# Side-chain swaps in a minibinder against a tail fiber assembly protein

The target was the tail fiber assembly protein from Enterobacterales.

Target sequence: MQQNIKNFSRGEPVTVEQIELAKHNVLFLFSEDGQDWYESQKLFSADSIKFTYDNDRVIRSISKDVSMLWPENLSVAEVPDTTANRRADIRGEWIFDGNKITPRIYTVEELKKQTEAKKQTLLADAETVIAPLERAVRLEMATEEEIRRLDAWERYSVLLNRTDESTREWPPRPE

Starting binder sequence: FSLEGRNLTPRERRLQRKLFRQLREATRRYERAVRRAGGRNAVMLFAIYQPALYDIVMAWMKAVAQ

Structure prediction before any mutation:
Amino acid sequence: MQQNIKNFSRGEPVTVEQIELAKHNVLFLFSEDGQDWYESQKLFSADSIKFTYDNDRVIRSISKDVSMLWPENLSVAEVPDTTANRRADIRGEWIFDGNKITPRIYTVEELKKQTEAKKQTLLADAETVIAPLERAVRLEMATEEEIRRLDAWERYSVLLNRTDESTREWPPRPE
Amino acid sequence: FSLEGRNLTPRERRLQRKLFRQLREATRRYERAVRRAGGRNAVMLFAIYQPALYDIVMAWMKAVAQ
């Protein structure tokens, strides 16, 4: 009942009908078990959530209308349209395990990349705030409030530099 | 199942004209959508276009076979 059709890829038309369709620029995808994408769309429930997923089981597209999907080099499956399943999106954070949709669990290497990218973005943001305040202090033009603000942002920058992929909470952004 | 290269009945000619009109219209809609999107949504737009072509040609083949 719940469809999970694996590994569609481009294929050549074989039947007389497929050959005629190809003359008019219709392209064909066939699953690893030989199912034609256009015919297989009929197997999906009208009410389900349909989606494509890649070889890492990461969800890449989602629709209630299966005809809105183009599963080239992807698999297609469906799940019931429940509140839990509607949480899924196509940002690369959701996986299909063969039965249900779950949050993606990242490898240590992926977590390190994510943490480093976020750290560099936040450090760059902090520098845009710190640089003018430092200038004001150096030139003896800073107000007391600007001095306090500089101290807070410099502490924040120090804490940012100490984060790594094991850090559960990022330092709160100063005001 | 090709009608190419033979004398067509009046009915077959009407069906062929309908086919090409529908294909042109579907292709023009796709091309306009691609231009309006500026390169965005390419997979979705292709996903809409491909089954439209499929349905047009399948309907034509069914009509010819009657």

All structures and binding outcomes described here were computed predictions, and none was measured.

## 1. p.Ile48Phe

The binder swap p.Ile48Phe made predicted binding far weaker than that of the reference (the best design so far, here the starting one). Ile48, on the binder's second helix, had rested against target Met68. The variant could not be placed reliably on the target, perhaps because a rigid aromatic ring was too bulky beside that methionine.

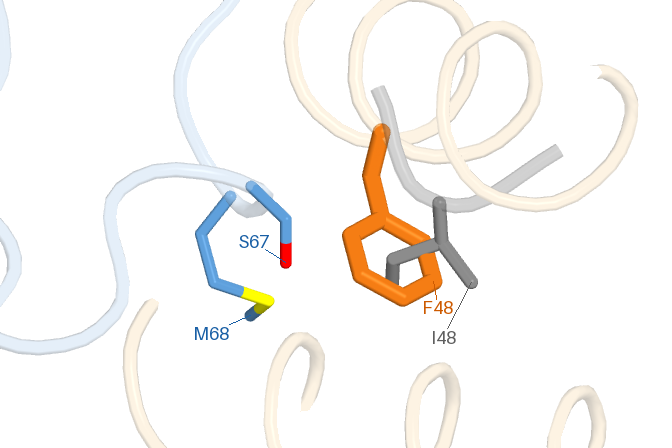
Binder swap p.Ile48Phe, with the old side chain in gray, the new one in orange, and target Ser67 and Met68 in blue. Only one of the repeated predictions is pictured each time, with dashes for its possible hydrogen bonds; only those that persist from model to model count as bonds in the text.

## 2. p.Ser2Val

The calculation strongly disfavored p.Ser2Val. Ser2, in the binder's N-terminal loop, had only grazed target Glu20 and Lys23, yet exchanging it for a branched, nonpolar residue left no dependable model of the complex. Such faint contacts did not explain so large a loss.

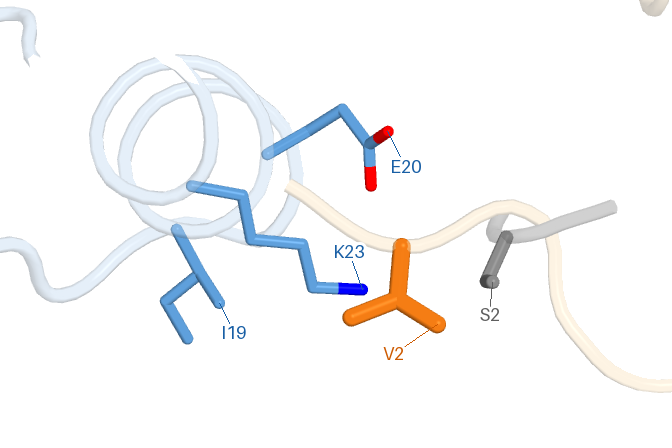
Swap p.Ser2Val overlaid on the reference pose, with target Ile19, Glu20 and Lys23.

## 3. p.Tyr54Val

With p.Tyr54Val, predicted binding was much weaker. Tyr54, on the binder's second helix, had lain against target Leu21 and Tyr38 and hydrogen-bonded to target Glu39. The variant's placement was uncertain, but valine, short and without a hydroxyl, probably could not span those partners.

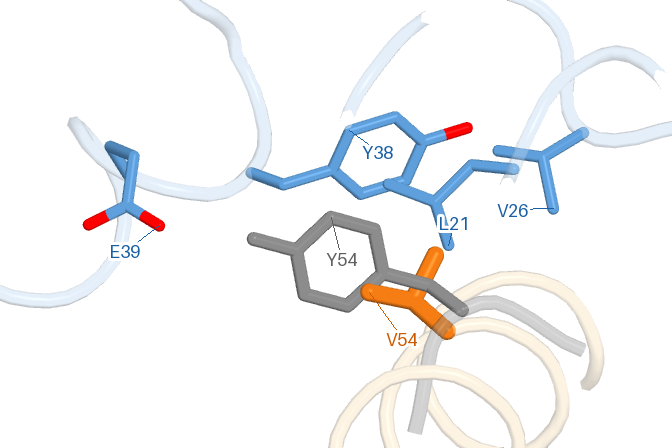
Swap p.Tyr54Val overlaid on the reference pose, with target Leu21, Val26, Tyr38 and Glu39.

## 4. p.Glu31Ile + p.Ala42Gly

The pair p.Glu31Ile + p.Ala42Gly was heavily disfavored by the calculation. Neither binder Glu31, on the first helix, nor Ala42, on the second, had touched the target consistently, so contacts did not explain why no reliable complex emerged. Glycine may have loosened the second helix, although the swaps were not tested separately.

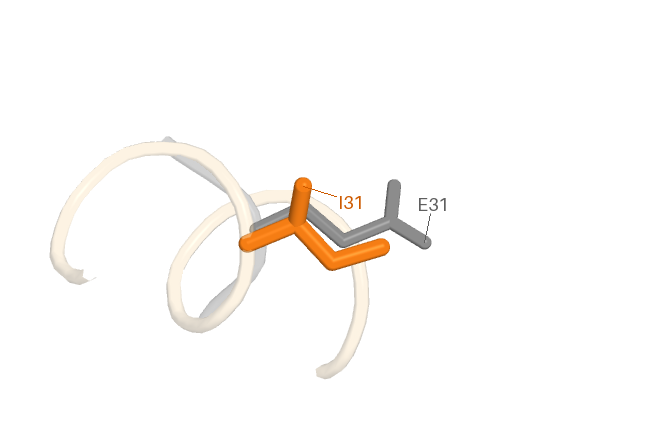
Swap p.Glu31Ile overlaid on the reference pose, with no target residue near enough to draw.

## 5. p.Tyr54Met

Variant p.Tyr54Met had far weaker predicted binding. Methionine kept some hydrophobic character but lacked the flat ring that had met target Leu21 and Tyr38, as well as the hydroxyl. No well-defined binding mode resulted, suggesting that a flexible nonpolar chain was insufficient here.

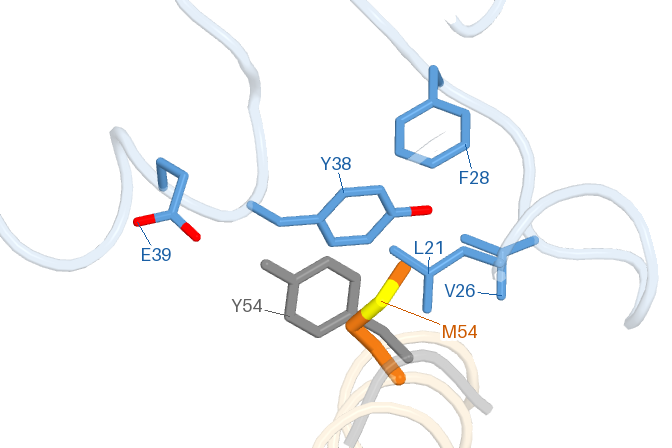
Swap p.Tyr54Met overlaid on the reference pose, with target Leu21, Val26, Phe28, Tyr38 and Glu39.

## 6. p.Met61Asn

After p.Met61Asn, predicted binding was much weaker. Met61, late in the binder's second helix, had nestled against target Glu17, Glu20 and Leu21. The variant had no trustworthy placement, and the short, polar asparagine was probably a poor cover for the leucine and the glutamates' carbon chains.

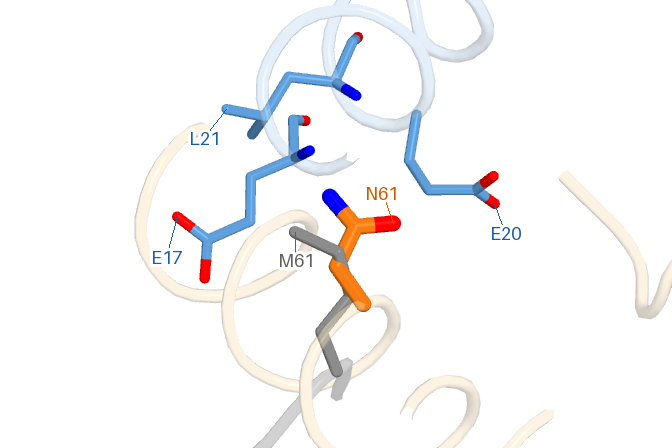
Swap p.Met61Asn overlaid on the reference pose, with target Glu17, Glu20 and Leu21.

## 7. p.Met58Phe

The swap p.Met58Phe was strongly disfavored by the calculation. Binder Met58 had leaned on target Leu21 from the second helix, whereas the variant gave no convincing complex. A stiff ring may have been unable to fit where the flexible methionine had.

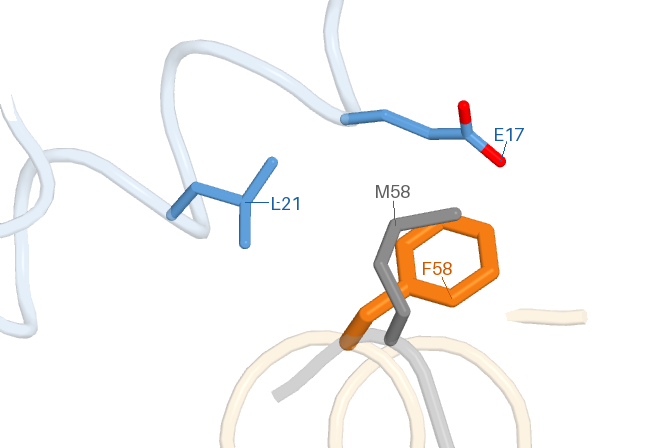
Swap p.Met58Phe overlaid on the reference pose, with target Glu17 and Leu21.

## 8. p.Trp60Phe

For p.Trp60Phe, predicted binding was far weaker. Trp60, on the binder's second helix, had covered target Glu20, and with phenylalanine the binder's position became uncertain. Since both residues are aromatic, the size or polarity of the indole ring probably mattered.

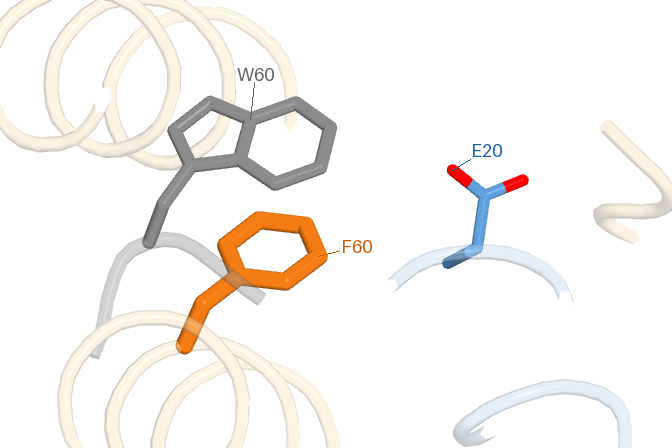
Swap p.Trp60Phe with target Glu20.

## 9. p.Tyr54Leu

Variant p.Tyr54Leu was sharply disfavored by the calculation. It yielded no reliable complex in which to trace the former contacts with target Leu21, Tyr38 and Glu39. Leucine thus joined valine and methionine in suggesting that aliphatic side chains could not reproduce the tyrosine's shape and reach.

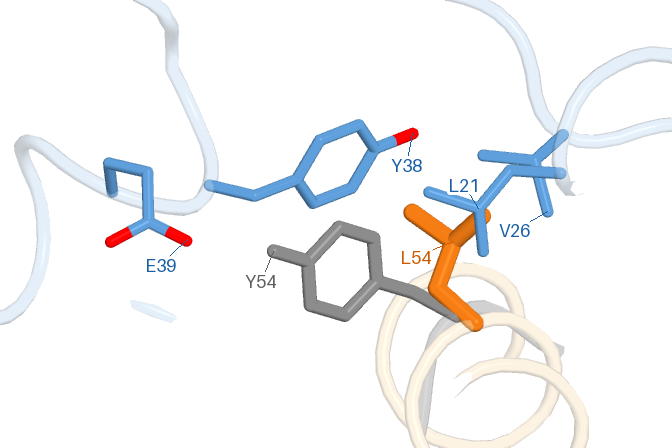
Swap p.Tyr54Leu overlaid on the reference pose, with target Leu21, Val26, Tyr38 and Glu39.

## 10. p.Phe20His + p.Asp55Lys

Together, p.Phe20His + p.Asp55Lys left predicted binding about the same and were not carried forward. Binder Phe20, on the first helix, had brushed target His24, while histidine made no lasting contact. Position 55, on the second helix, had no steady partner with either charge. Binder Ala47 lost its contacts with target Met68 and Leu69, and binder Tyr54 lost its hydrogen bond to target Glu39, hinting that the tyrosine's ring mattered more than that bond.

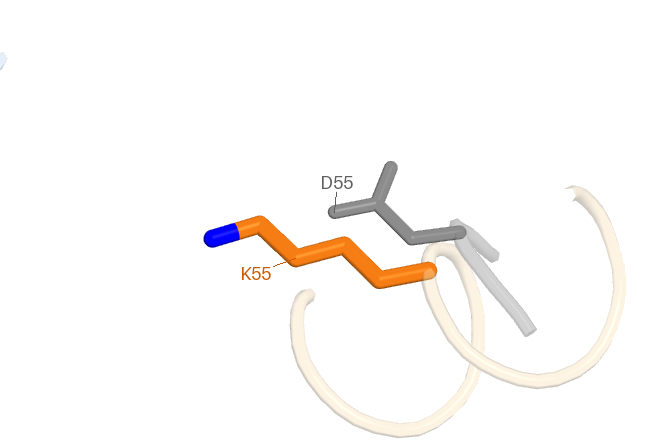
Swap p.Asp55Lys, with no target residue near enough to draw.

## 11. p.Leu53Gln + p.Met61Ile

Combining p.Leu53Gln + p.Met61Ile made predicted binding far weaker. On the second helix, binder Leu53 had met target Asn25, and binder Met61 had met target Glu17, Glu20 and Leu21. The variant could not be positioned with confidence. Added polarity at 53, branching at 61, or both could have been responsible.

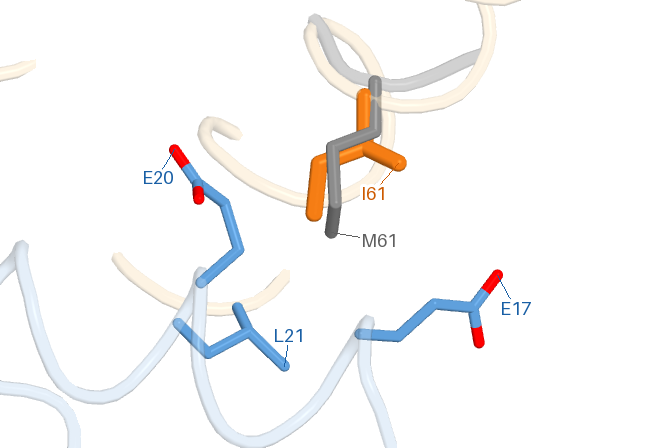
Swap p.Met61Ile with target Glu17, Glu20 and Leu21.

## 12. p.Pro10Arg + p.Val43Gln

With p.Pro10Arg + p.Val43Gln, predicted binding was weaker. Both before and after, binder position 10 on the first helix had no steady partner, and position 43 on the second only skimmed target Trp70. Binder Ala47 lost its contacts with target Met68 and Leu69, but variant 10 had tolerated that loss, so the cause remained unclear.

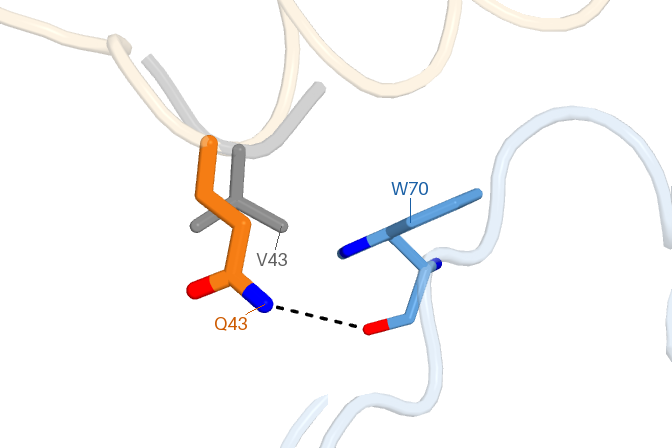
Swap p.Val43Gln with target Trp70.

## 13. p.Met58Tyr

Introducing p.Met58Tyr gave much weaker predicted binding. Where binder Met58 had fitted against target Leu21, tyrosine produced no dependable arrangement. Phenylalanine had done the same, which pointed to the shared ring as the likely obstacle.

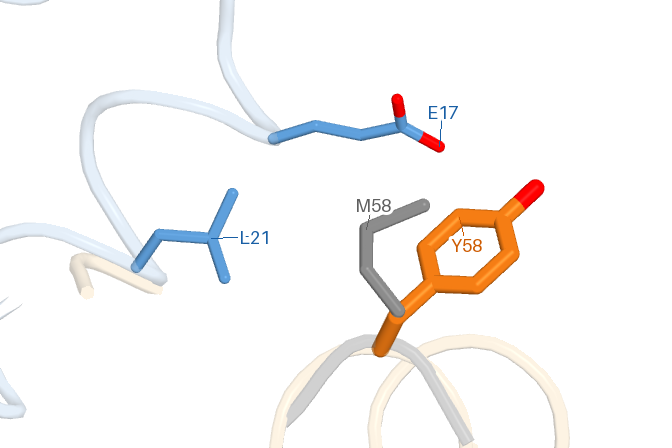
Swap p.Met58Tyr overlaid on the reference pose, with target Glu17 and Leu21.

## 14. p.Phe20His + p.Phe46Leu

The pair p.Phe20His + p.Phe46Leu was favored by the calculation and became the reference. Binder Phe46, on the second helix, had contacted target Leu27 and Trp70, and leucine kept only Trp70. Binder position 20 again lost its light touch on target His24. Binder Ala47 also parted from target Met68 and Leu69, and binder Ile48 from Met68.

These losses did not explain the gain. The smaller leucine may have sat more comfortably against the tryptophan, but neither swap was tested alone.

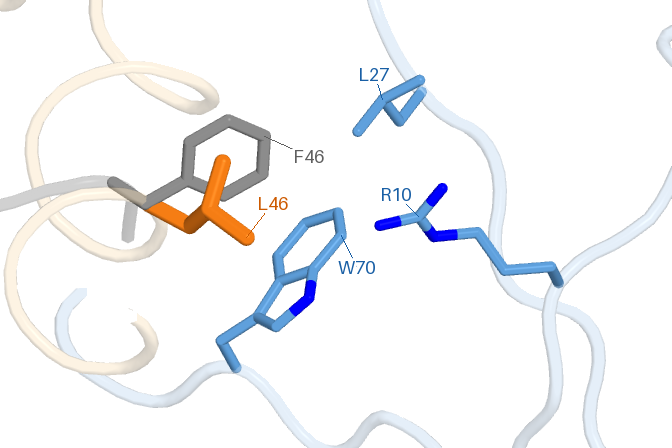
Swap p.Phe46Leu with target Arg10, Leu27 and Trp70.

## 15. p.Gln50His + p.Met58His

Adding p.Gln50His + p.Met58His made predicted binding far weaker. Binder Gln50, in the second helix, had hydrogen-bonded to the backbone of target Asn25 and Leu27 and to target Tyr38, while lying against target Val26, Leu27 and Trp70. Binder Met58 had touched target Glu17 and Leu21. No reliable complex remained. Histidine probably could not reproduce the amide's bonding geometry, though another ring at 58 might also have accounted for the result.

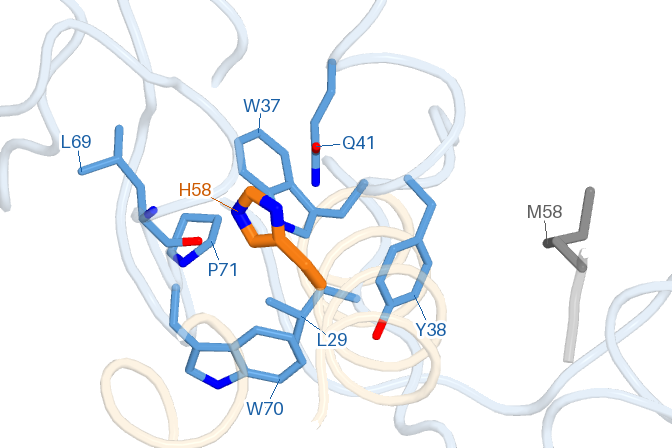
Swap p.Met58His overlaid on the reference pose, with target residues including Trp37, Tyr38, Gln41 and Trp70.

## 16. p.Pro51Asn

With p.Pro51Asn, predicted binding was stronger, and this variant became the reference. Pro51, within the binder's second helix, had scarcely reached target Ser67. Asparagine lay against target Tyr38 and hydrogen-bonded to target Gln41 and the Ser67 backbone. Binder Met44 and Ala47 gained contact with target Met68, and Ala47 with target Leu69, while binder Met58 lost target Glu17. The amide probably satisfied polar groups that proline could not, and removing proline may also have steadied the helix.

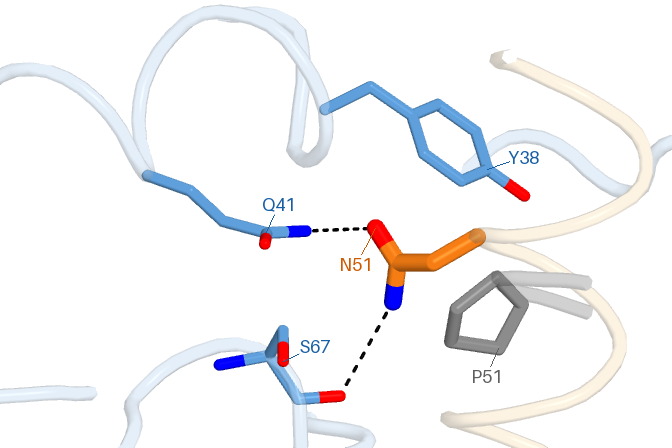
Swap p.Pro51Asn with target Tyr38, Gln41 and Ser67.

## 17. p.Met61Ile

On its own, p.Met61Ile left predicted binding essentially unchanged and was not retained. Isoleucine kept the contacts with target Glu17 and Glu20 but lost Leu21, suggesting that nonpolar cover for the glutamates sufficed. This cast suspicion on p.Leu53Gln in variant 11, although the reference had since changed.

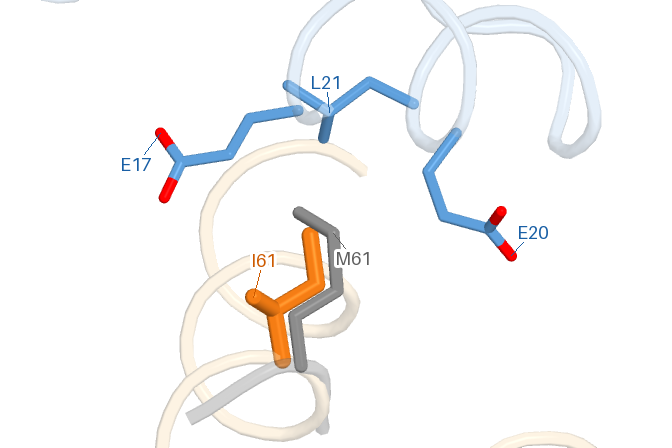
Swap p.Met61Ile with target Glu17, Glu20 and Leu21.

## 18. p.Leu23Phe + p.Tyr54Gln

Variant p.Leu23Phe + p.Tyr54Gln was strongly disfavored by the calculation. Binder position 23, on the first helix, stayed against target His24. Binder Gln54 kept target Tyr38 but lost both the Leu21 contact and the Glu39 hydrogen bond. Earlier swaps made the missing tyrosine the likelier cause, without excluding a cost at 23.

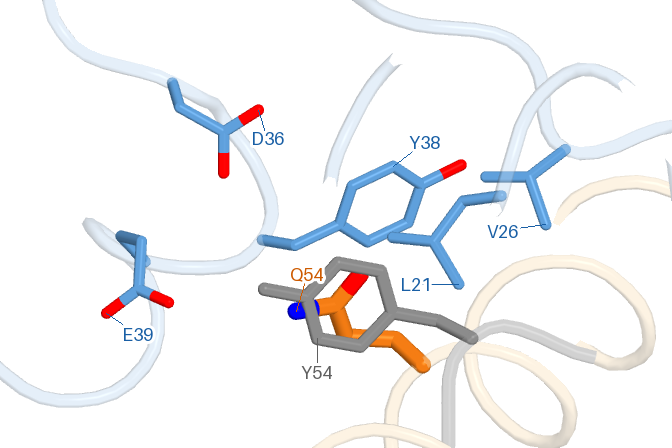
Swap p.Tyr54Gln with target Leu21, Val26, Asp36, Tyr38 and Glu39.

## Final design and interface preferences

The best design was variant 16, which carried p.Phe20His + p.Phe46Leu + p.Pro51Asn. Its interface was modelled with confidence, and its predicted binding was far stronger than at the start.

Final binder sequence: FSLEGRNLTPRERRLQRKLHRQLREATRRYERAVRRAGGRNAVMLLAIYQNALYDIVMAWMKAVAQ

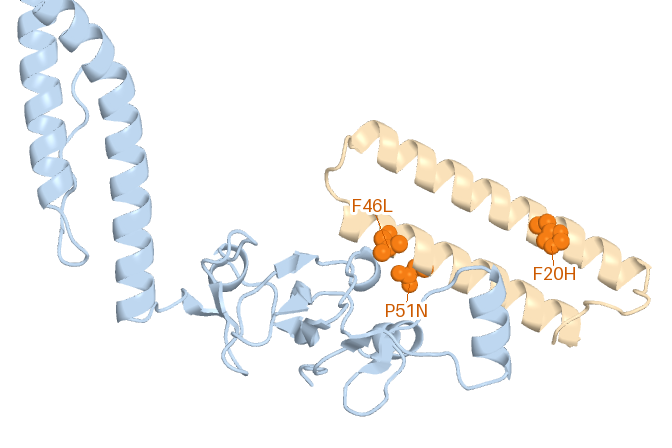
The final complex, with the target in pale blue, the binder in pale orange, and side chains that differ from the start as orange spheres.

The predictions favored an interface carried by the binder's second helix. At its center were two amides, Gln50 and Asn51, which hydrogen-bonded to the target's backbone and to target Tyr38 and Gln41, respectively. Beside them, aromatic Tyr54 bridged target Leu21 and Tyr38.

Largely nonpolar side chains flanked this center. Binder Val43, Met44, Leu46, Ala47 and Ile48 covered target Met68 through Trp70. Binder Leu53, Val57, Met58, Trp60 and Met61 lined the target stretch from Glu17 to Asn25, helped by Leu23 from the first helix. The calculation preferred flexible methionine at 58 and the large indole at 60, and tolerated isoleucine at 61 in the final background.

The changes it marked as ones to avoid were aliphatic residues at binder position 54, aromatic rings at 48 or 58, phenylalanine at 60, asparagine at 61 and, for unclear reasons, valine at 2.